Biochemist: An aspartate sits on a loop between a strand and a helix of our target, a WGR domain-containing protein from Micromonosporaceae, and an antibody Fv faces it. Both are numbered sequentially along each chain.

The target is: MGRVEHWFNRSYRAGRRDVYLLRTPTGWQVVGREGGSGGREVTYYFDDEAEARRMVQAMKDAVPAHLGNWALMPQPPGR

The starting Fv is: VH: EVQLLESGGGLVQPGGSLRLSCAASGFSVSSYSMSWVRQAPGKGLEWVSAIRGSGGSTYYADSVKGRFTISRDNSKNTLYLQMNSLRAEDTAVYYCAKGSFPLDYWGQGTLVTVSS VL: DIQMTQSPSSLSASVGDRVTITCRASQSIDFLLNWYQQKPGKAPKLLIYAASKLESGVPSRFSGSGSGTDFTLTISSLQPEDFATYYCQQFDNQFTLTFGQGTKVEIK

Backbone model:
């Protein structure tokens, strides 16, 4: 399982939102997290990249406007 | 261009069996989630069954569990629904559909009538 | 299991009217709701996914809103080709796809 993208909304604590797109051996996962480390997570599994990317964009668009300052984060080293 | 064509519908007695086919073109059925959705005459849509592209996990509505089996034949690029122990309430137009979020392409449907 | 309830079951409207259809989920589904249009004798067609995102080729008079349990499909100015039945549908990562019972929009 490998991280393909990580989006961070540049907000902190309860306002923090992260969206991850991951490639898995059997398909794609999208993870949304609220509140940073230890916060609530939701995970969706897709067979196909286009469906997964629709979910990434939907999660990013679903936040209130003042929380929608998204940045694409650098990939982790060693991958 | 994505196309889905259902076949195999017809008239069958209660307790009987029928196998529906959905021939796909423009994509590989092994790469996408696929669903069967039915619609009884004059009624709404009811999701029936799905199969994931990768791993082939299968899912069924409670109303058909144990009686219906979804499968595919990748060499023919075809989705199947084996329907056993048919009941009058299974009478419907059966659609195949591509995807999961959302169901973005649908076939034209095939009519199944379960009647004495 | 999640129940999806549409309101109204049917409505009559004139060309040019603003039409609003609602869908309620029995528990929160966040933004994971799609809207489909079905004309007599035809397969359903996707209009809106993820509560508010318009599918490519769908006219801008269609819009969707809501999150959680309450969702709305709006047609801002009804056209003759919009007379159809509309279905909401929830998406679940357990692959349980539940449709609402439908709302028929008829010409008055």
């Amino acid at each position: 399982m490998g991280r393909v993208e990580h989006w961070f909304n540049r907000s902190y604590r309860a306002g923090r939102r992260d969206v991850y797109l991951l490639r898995t051996p059997t398909g794609w996962q999208v993870v949304g997290r609220e509140g940073g480390s230890g916060g609530r997570e939701v995970t969706y599994y897709f067979d196909d990249e286009a469906e997964a990317r629709r979910m990434v964009q939907a999660m990013k668009d679903a936040v209130p406007a003042h929380l929608g300052n998204w940045a694409l984060m650098p990939q982790p080293p060693g991958r | 261009e994505v196309q889905l064509l259902e076949s195999g519908g017809g008239l069958v007695q209660p307790g009987g069996s029928l196998r529906l086919s959905c021939a796909a073109s423009g994509f590989s059925v092994s790469s996408y989630s696929m669903s069967w959705v039915r619609q009884a005459p004059g009624k709404g849509l009811e999701w029936v069954s799905a199969i994931r592209g990768s791993g082939g996990s299968t899912y069924y509505a409670d109303s058909v569990k144990g009686r219906f089996t979804i499968s595919r034949d990748n060499s023919k690029n075809t989705l199947y629904l084996q329907m056993n122990s048919l009941r009058a309430e299974d009478t419907a137009v059966y659609y195949c559909a591509k995807g999961s979020f959302p169901l973005d392409y649908w076939g034209q449907g095939t009519l199944v009538t379960v009647s004495s | 299991d999640i129940q999806m309830t549409q309101s109204p079951s049917s409505l009559s409207a004139s060309v040019g009217d603003r039409v609003t259809i609602t869908c309620r989920a029995s528990q929160s589904i966040d933004f994971l709701l799609n809207w489909y249009q079905q004309k007599p004798g035809k397969a359903p067609k996707l209009l809106i996914y993820a509560a508010s995102k318009l599918e490519s080729g769908v006219p801008s008079r269609f819009s969707g809103s809501g999150s959680g349990t309450d969702f709305t499909l709006t047609i801002s100015s009804l056209q003759p080709e919009d007379f159809a039945t509309y279905y909401c549908q929830q998406f679940d990562n357990q692959f349980t796809l539940t449709f609402g019972q439908g709302t028929k929009v008829e010409i008055k």

Structural biologist: That aspartate is D47. Every structure and outcome here is predicted, with no binding measurements behind it. I prefix antibody residues with heavy or light; the others are the target's. The heavy loops meet T26, D47, D48 and the helix at E51. The light chain covers strand residue Y44 and the helix from R54 to A62.

Biochemist: What does heavy Y32K/S33A do?

Structural biologist: It is computed to be favorable and becomes the best design so far. In CDR-H1, heavy Y32 rests against D48, and lysine adds a salt bridge there. Alanine gives up heavy S33's hydrogen bonds to D47. The charge pairing may outweigh that loss, though neither substitution is tested alone.

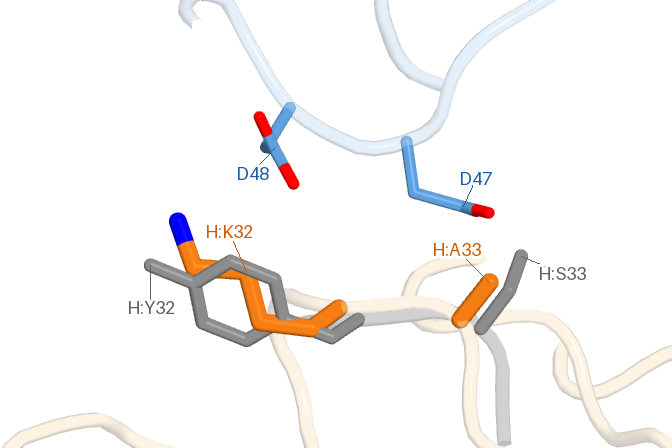
Heavy Y32K/S33A beside D47 and D48, with old side chains gray, new ones orange and target residues blue. In every panel, a dashed line is a polar contact in that particular model; only those that persist from model to model count as bonds in the text.

Biochemist: And light K53Y, in CDR-L2?

Structural biologist: The predicted effect is negative, so the lysine stays. Tyrosine lies along Q57, A58 and D61, hydrogen bonding to D61 and the Q57 backbone. These contacts apparently fail to repay the lost salt bridge to D61 in this background.

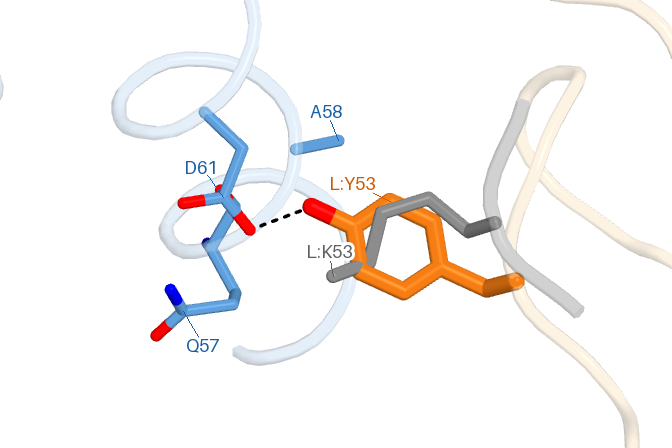
Light K53Y with Q57, A58 and D61.

Biochemist: What about heavy G53K/P102Q with light D30E?

Structural biologist: That is predicted to be harmful. Heavy K53 keeps the backbone hydrogen bond to D47 and leans against it without forming a salt bridge. Glutamine only grazes R54, where heavy P102 sat snugly, which may be the cost. Light position 30 makes no lasting contact either way.

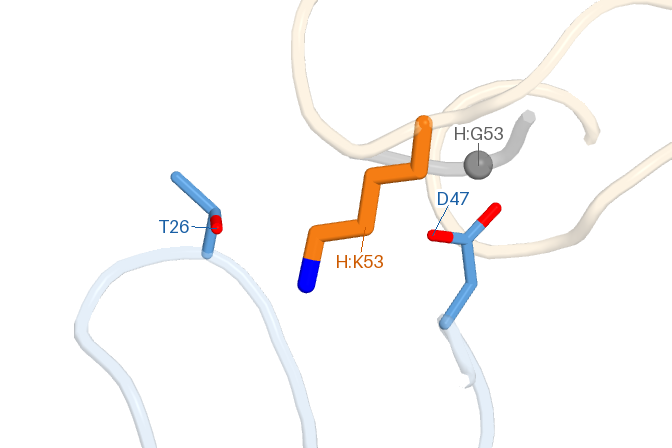
Heavy G53K near T26 and D47.

Biochemist: How does light F91L/F95Y fare in CDR-L3?

Structural biologist: It is computed to be unfavorable. Leucine loses light F91's contact with Y44, and light N93's hydrogen bond to the T43 backbone goes too. Neither residue at light 95 engages the target steadily, so I suspect the missing ring at light 91.

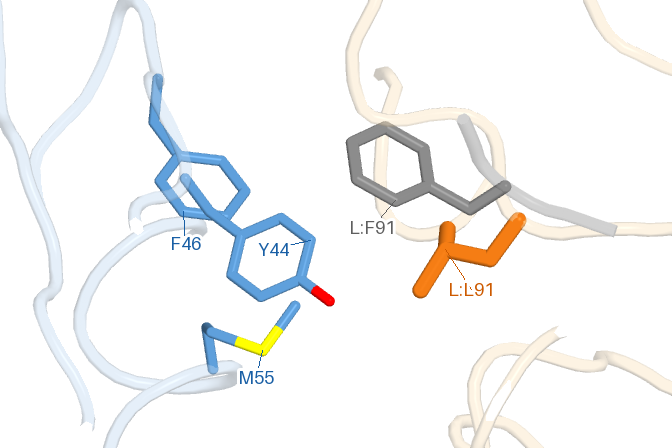
Light F91L with Y44, F46 and M55.

Biochemist: Suppose we pair heavy S54D with light F91D?

Structural biologist: The predicted effect is strongly negative, and the Fv cannot be placed reliably. Heavy S54 touched T26 and bonded to D47 through its backbone, while light F91 met Y44. One carboxylate might repel D47, and the other would replace a hydrophobic contact with a charge.

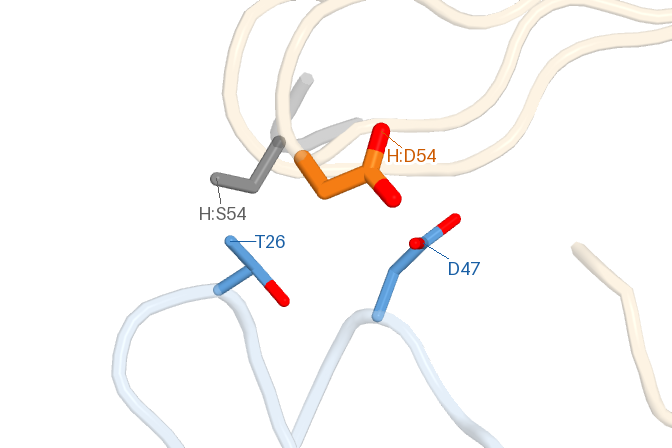
Heavy S54D near T26 and D47.

Biochemist: And heavy S54R alone?

Structural biologist: This is predicted to be advantageous and is carried forward. The CDR-H2 arginine stays against T26 but loses the backbone bond to D47, while light F91 gains contact with F46. Positive charge may suit this acidic neighborhood, but the arginine forms no salt bridge, so the cause is uncertain.

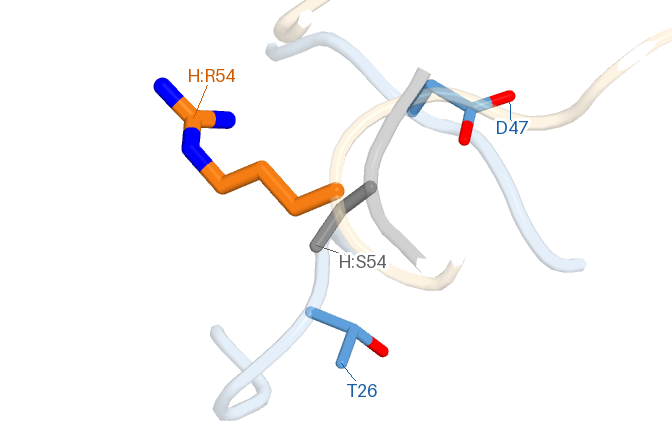
Heavy S54R near T26 and D47.

Biochemist: What comes of heavy A33S/F101L with light D92F?

Structural biologist: It is predicted to be tolerated, with no real gain, so it is not kept. Serine restores hydrogen bonds to D47, heavy S100 gains F46 and the D47 backbone, and light F92 bonds through its backbone to Y44. Heavy L101 still touches F46 and M55 but loses the backbone bond to E51, and heavy R52 loses its salt bridge to D47. The changes seem to cancel.

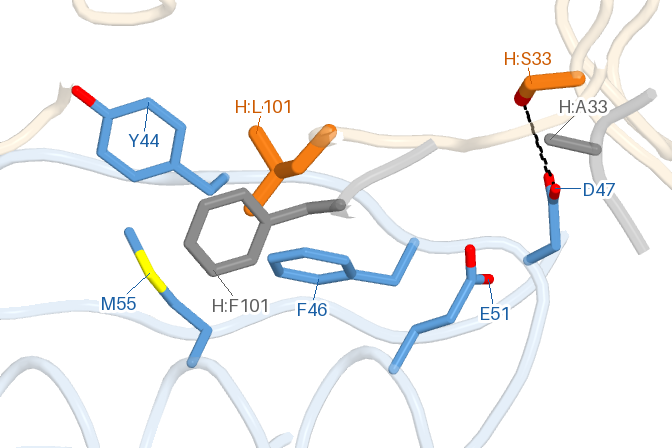
Heavy F101L and A33S with Y44, F46, D47, E51 and M55.

Biochemist: What about heavy S31L with light Y49H/E55F/F91R?

Structural biologist: That is predicted to be severely damaging, leaving no trustworthy model of the complex. Heavy S31 only brushed the target, but light Y49, in the framework, lay against R54, light E55 paired with its charge, and light F91 touched Y44 and F46. Disturbing both patches could explain it.

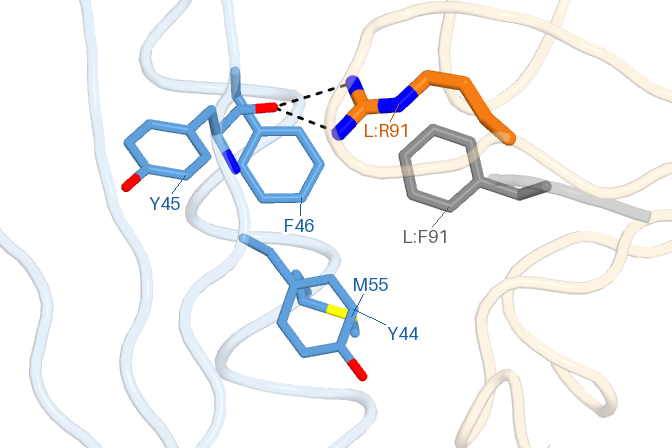
Light F91R with Y44, Y45, F46 and M55.

Biochemist: How does light K53Y behave with heavy R54 present?

Structural biologist: Here it is computed to be strongly unfavorable. Tyrosine again trades the D61 salt bridge for hydrogen bonds to D61 and the Q57 backbone. These similar contacts do not explain the larger penalty.

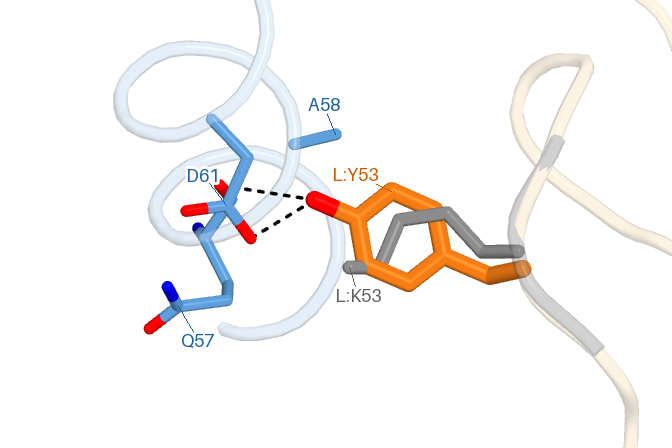
Light K53Y beside Q57, A58 and D61.

Biochemist: And heavy R52K with light F31L/Y49F/N93I?

Structural biologist: The predicted effect is sharply negative, with no dependable binding arrangement. Heavy R52 had a salt bridge to D47, light F31 covered M55, A58, M59 and A62, and light Y49 met R54. Isoleucine also lacks the amide of light N93, which bonded to the T43 and Y45 backbones. The blame cannot be divided.

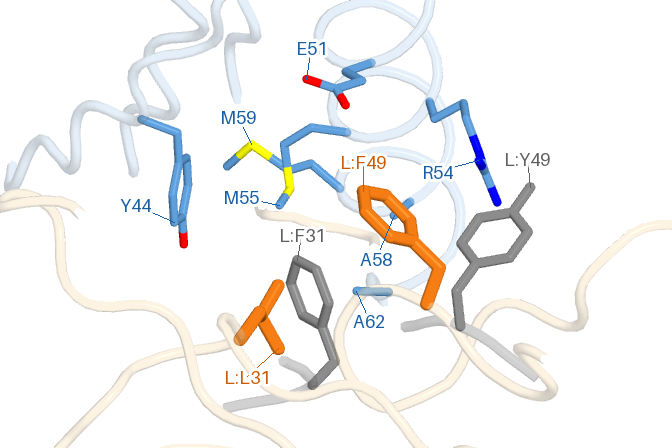
Light F31L/Y49F with Y44 and the helix from E51 to A62.

Biochemist: What happens with heavy S31K/S100N and light L32W?

Structural biologist: It is predicted to be very harmful, and the placement is again uncertain. Heavy S31 was peripheral, but heavy S100 in CDR-H3 hydrogen bonded to E51, and light L32 in CDR-L1 fitted against Y44 and M55. Larger side chains may crowd those spots.

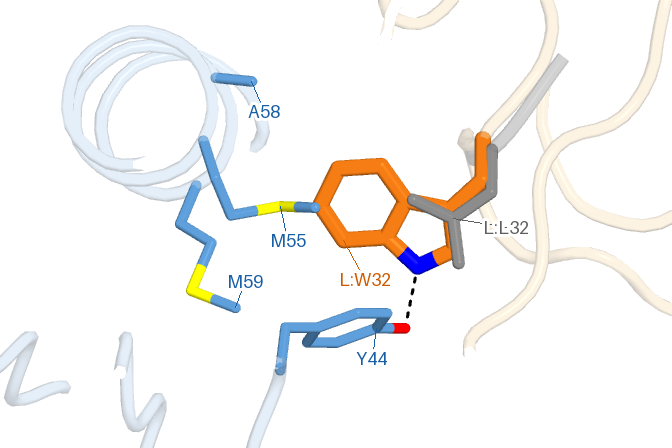
Light L32W with Y44, M55, A58 and M59.

Biochemist: How about heavy A33S/R54G/P102G with light D92F?

Structural biologist: This is predicted to be helpful and becomes the best design so far. Heavy S33, heavy S100 and light F92 make the same gains as in the design with heavy F101L, and heavy R52 again loses D47. The glycines largely give up contact with T26 and the target's R54. Added flexibility might let the loops settle, or keeping heavy F101 might matter; nothing isolates either.

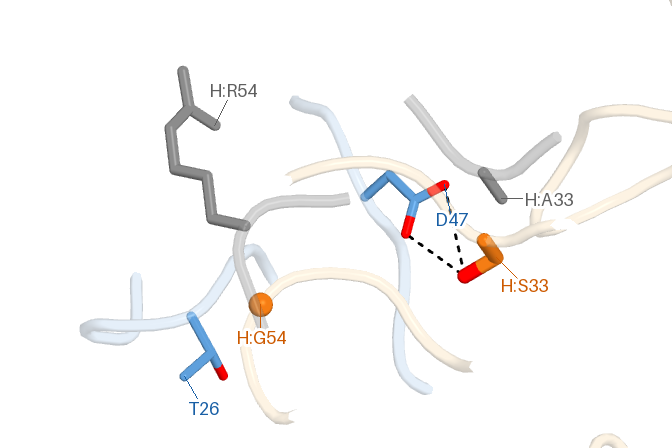
Heavy R54G and A33S near T26 and D47.

Biochemist: And heavy G99N/S100T with light L32K/F91L?

Structural biologist: That is computed to be highly unfavorable, with no credible docking. Heavy S100 was tucked against F46 and bonded to D47 and E51, so branching there, or bulk at neighboring heavy G99, may not fit. The light substitutions put a charge by Y44 and M55 and remove a ring from F46 and M55.

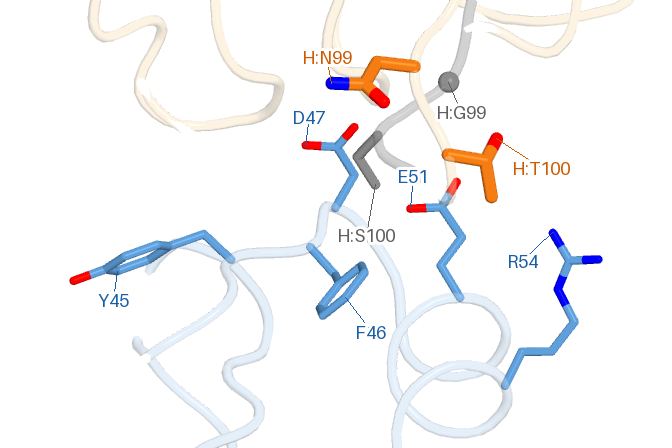
Heavy S100T and G99N with Y45, F46, D47, E51 and R54.

Biochemist: What does heavy S31R/R52K/G55D with light K53M give?

Structural biologist: A large negative effect is predicted. Methionine touches R54, Q57 and A58 but offers D61 no polar partner. Heavy K52 gains Y45, heavy R31 hardly reaches D47, and heavy D55 makes no steady contact. Heavy F101 shifts toward Y44 and loses E51 and R54, which may add to the cost.

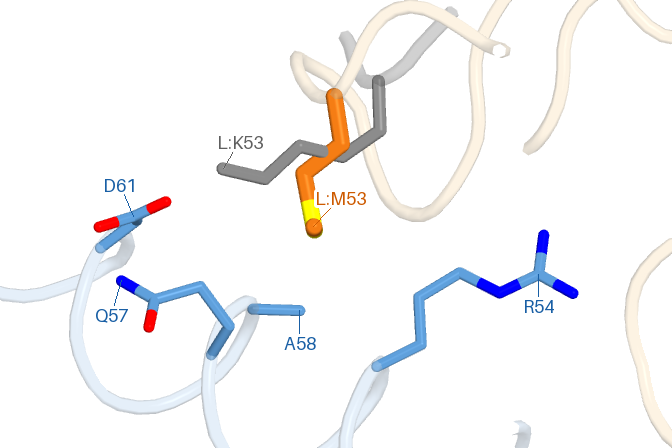
Light K53M with R54, Q57, A58 and D61.

Biochemist: What about just adding a hydroxyl, light F31Y?

Structural biologist: It is predicted to be damaging. The ring keeps A58, M59 and A62 but loses M55. I infer that this nonpolar face of the helix suits a plain phenyl ring better.

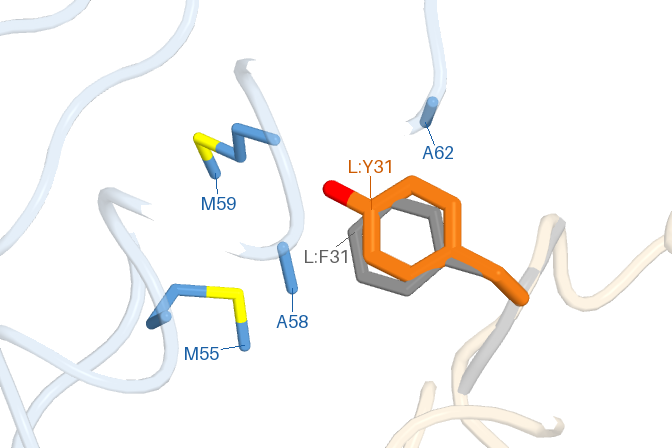
Light F31Y against M55, A58, M59 and A62.

Biochemist: And light F31P/L32Y/F95W?

Structural biologist: The combination is computed to be unfavorable. Light Y32 extends its reach to V42 and M59, and light W95 meets Y45. However, proline retains only A62 from light F31's patch, and heavy F101 loses its backbone bond to E51. The new contacts seem not to compensate.

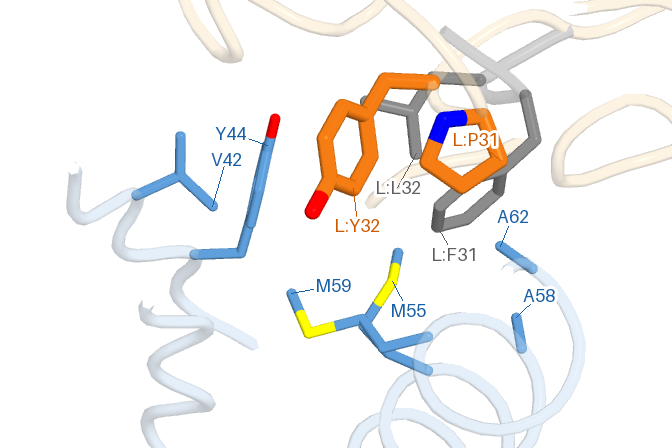
Light F31P/L32Y with V42, Y44, M55, A58, M59 and A62.

Biochemist: How does heavy S33N with light F31M do?

Structural biologist: It is predicted to be markedly harmful. Asparagine loses serine's hydrogen bonds to D47, methionine keeps A58 and M59 but misses M55 and A62, and heavy F101 loses E51. The loop and helix contacts probably suffer together.

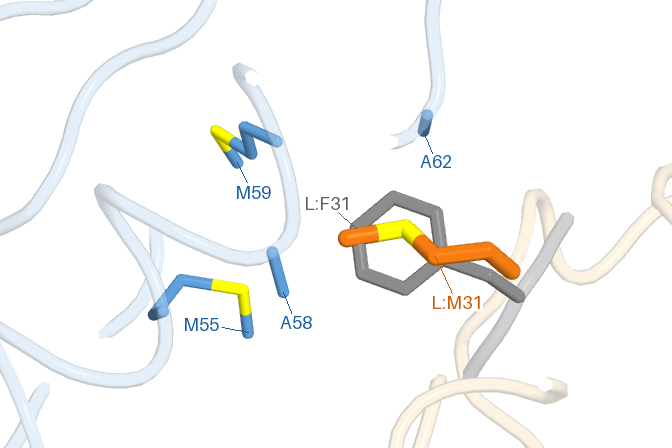
Light F31M against M55, A58, M59 and A62.

Biochemist: What about heavy S31Y/F101L with light K53Y?

Structural biologist: The predicted effect is positive, and the design is kept. Heavy Y31 reaches T26, where serine only skimmed D47. Heavy L101 gives up M55 but holds F46, R54 and the backbone bond to E51. Light Y53 touches A58 and replaces the D61 salt bridge with a hydrogen bond. Since that substitution was unfavorable alone, its partners may offset it, or the changed background may suit it.

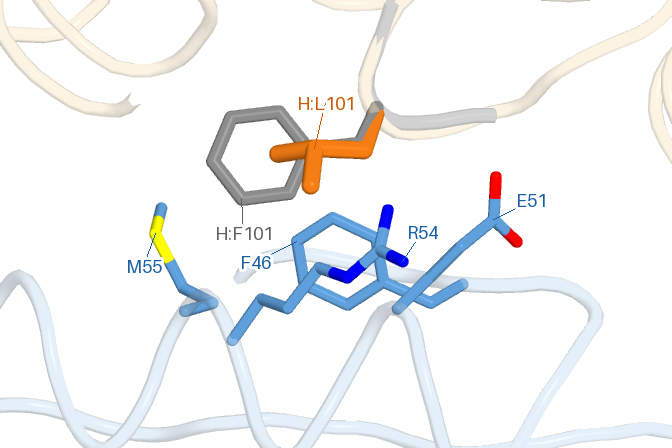
Heavy F101L with F46, E51, R54 and M55.

Biochemist: Which design is best overall?

Structural biologist: That last one, computed to be far more favorable than the start, with a confidently modelled interface. It carries heavy S31Y/Y32K/S54G/F101L/P102G and light K53Y/D92F.

Its sequence is: VH: EVQLLESGGGLVQPGGSLRLSCAASGFSVSYKSMSWVRQAPGKGLEWVSAIRGGGGSTYYADSVKGRFTISRDNSKNTLYLQMNSLRAEDTAVYYCAKGSLGLDYWGQGTLVTVSS VL: DIQMTQSPSSLSASVGDRVTITCRASQSIDFLLNWYQQKPGKAPKLLIYAASYLESGVPSRFSGSGSGTDFTLTISSLQPEDFATYYCQQFFNQFTLTFGQGTKVEIK

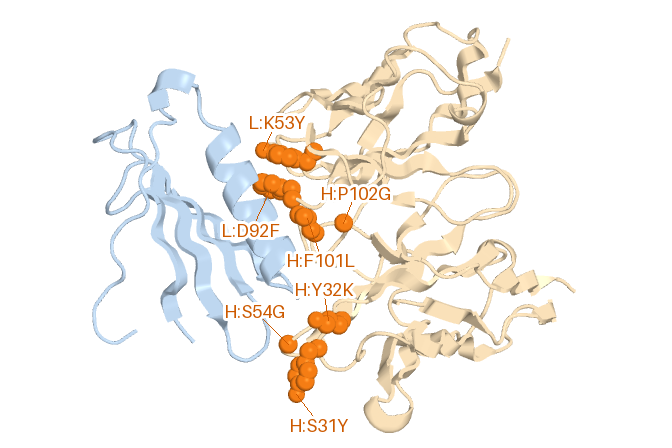
The final complex, with the target pale blue, the binder pale orange and side chains that differ from the start as orange spheres.

Biochemist: So what does this target want from a binder?

Structural biologist: At the acidic loop, the predictions favor lysine at heavy 32 for D48 and small hydroxyl side chains at heavy 33 and 100 for D47 and E51, though alanine can serve at heavy 33. Heavy 101 suits a hydrophobic residue against F46, with its backbone bonded to E51, and heavy Y31 can reach T26.

On the helix, they favor phenylalanine at light 31, leucine at light 32 between Y44 and M55, and light Y49 and E55 around R54. D61 prefers a polar partner at light 53: lysine in direct comparisons, tyrosine only alongside other substitutions. CDR-L3 holds the strand through backbone hydrogen bonds to Y44 and Y45.

They argue against replacing light F31 and, from combined substitutions only, against replacing light F91, enlarging heavy S100 or adding acid near D47. Extra contacts alone are a poor guide, especially when they cost the hold on E51 or M55.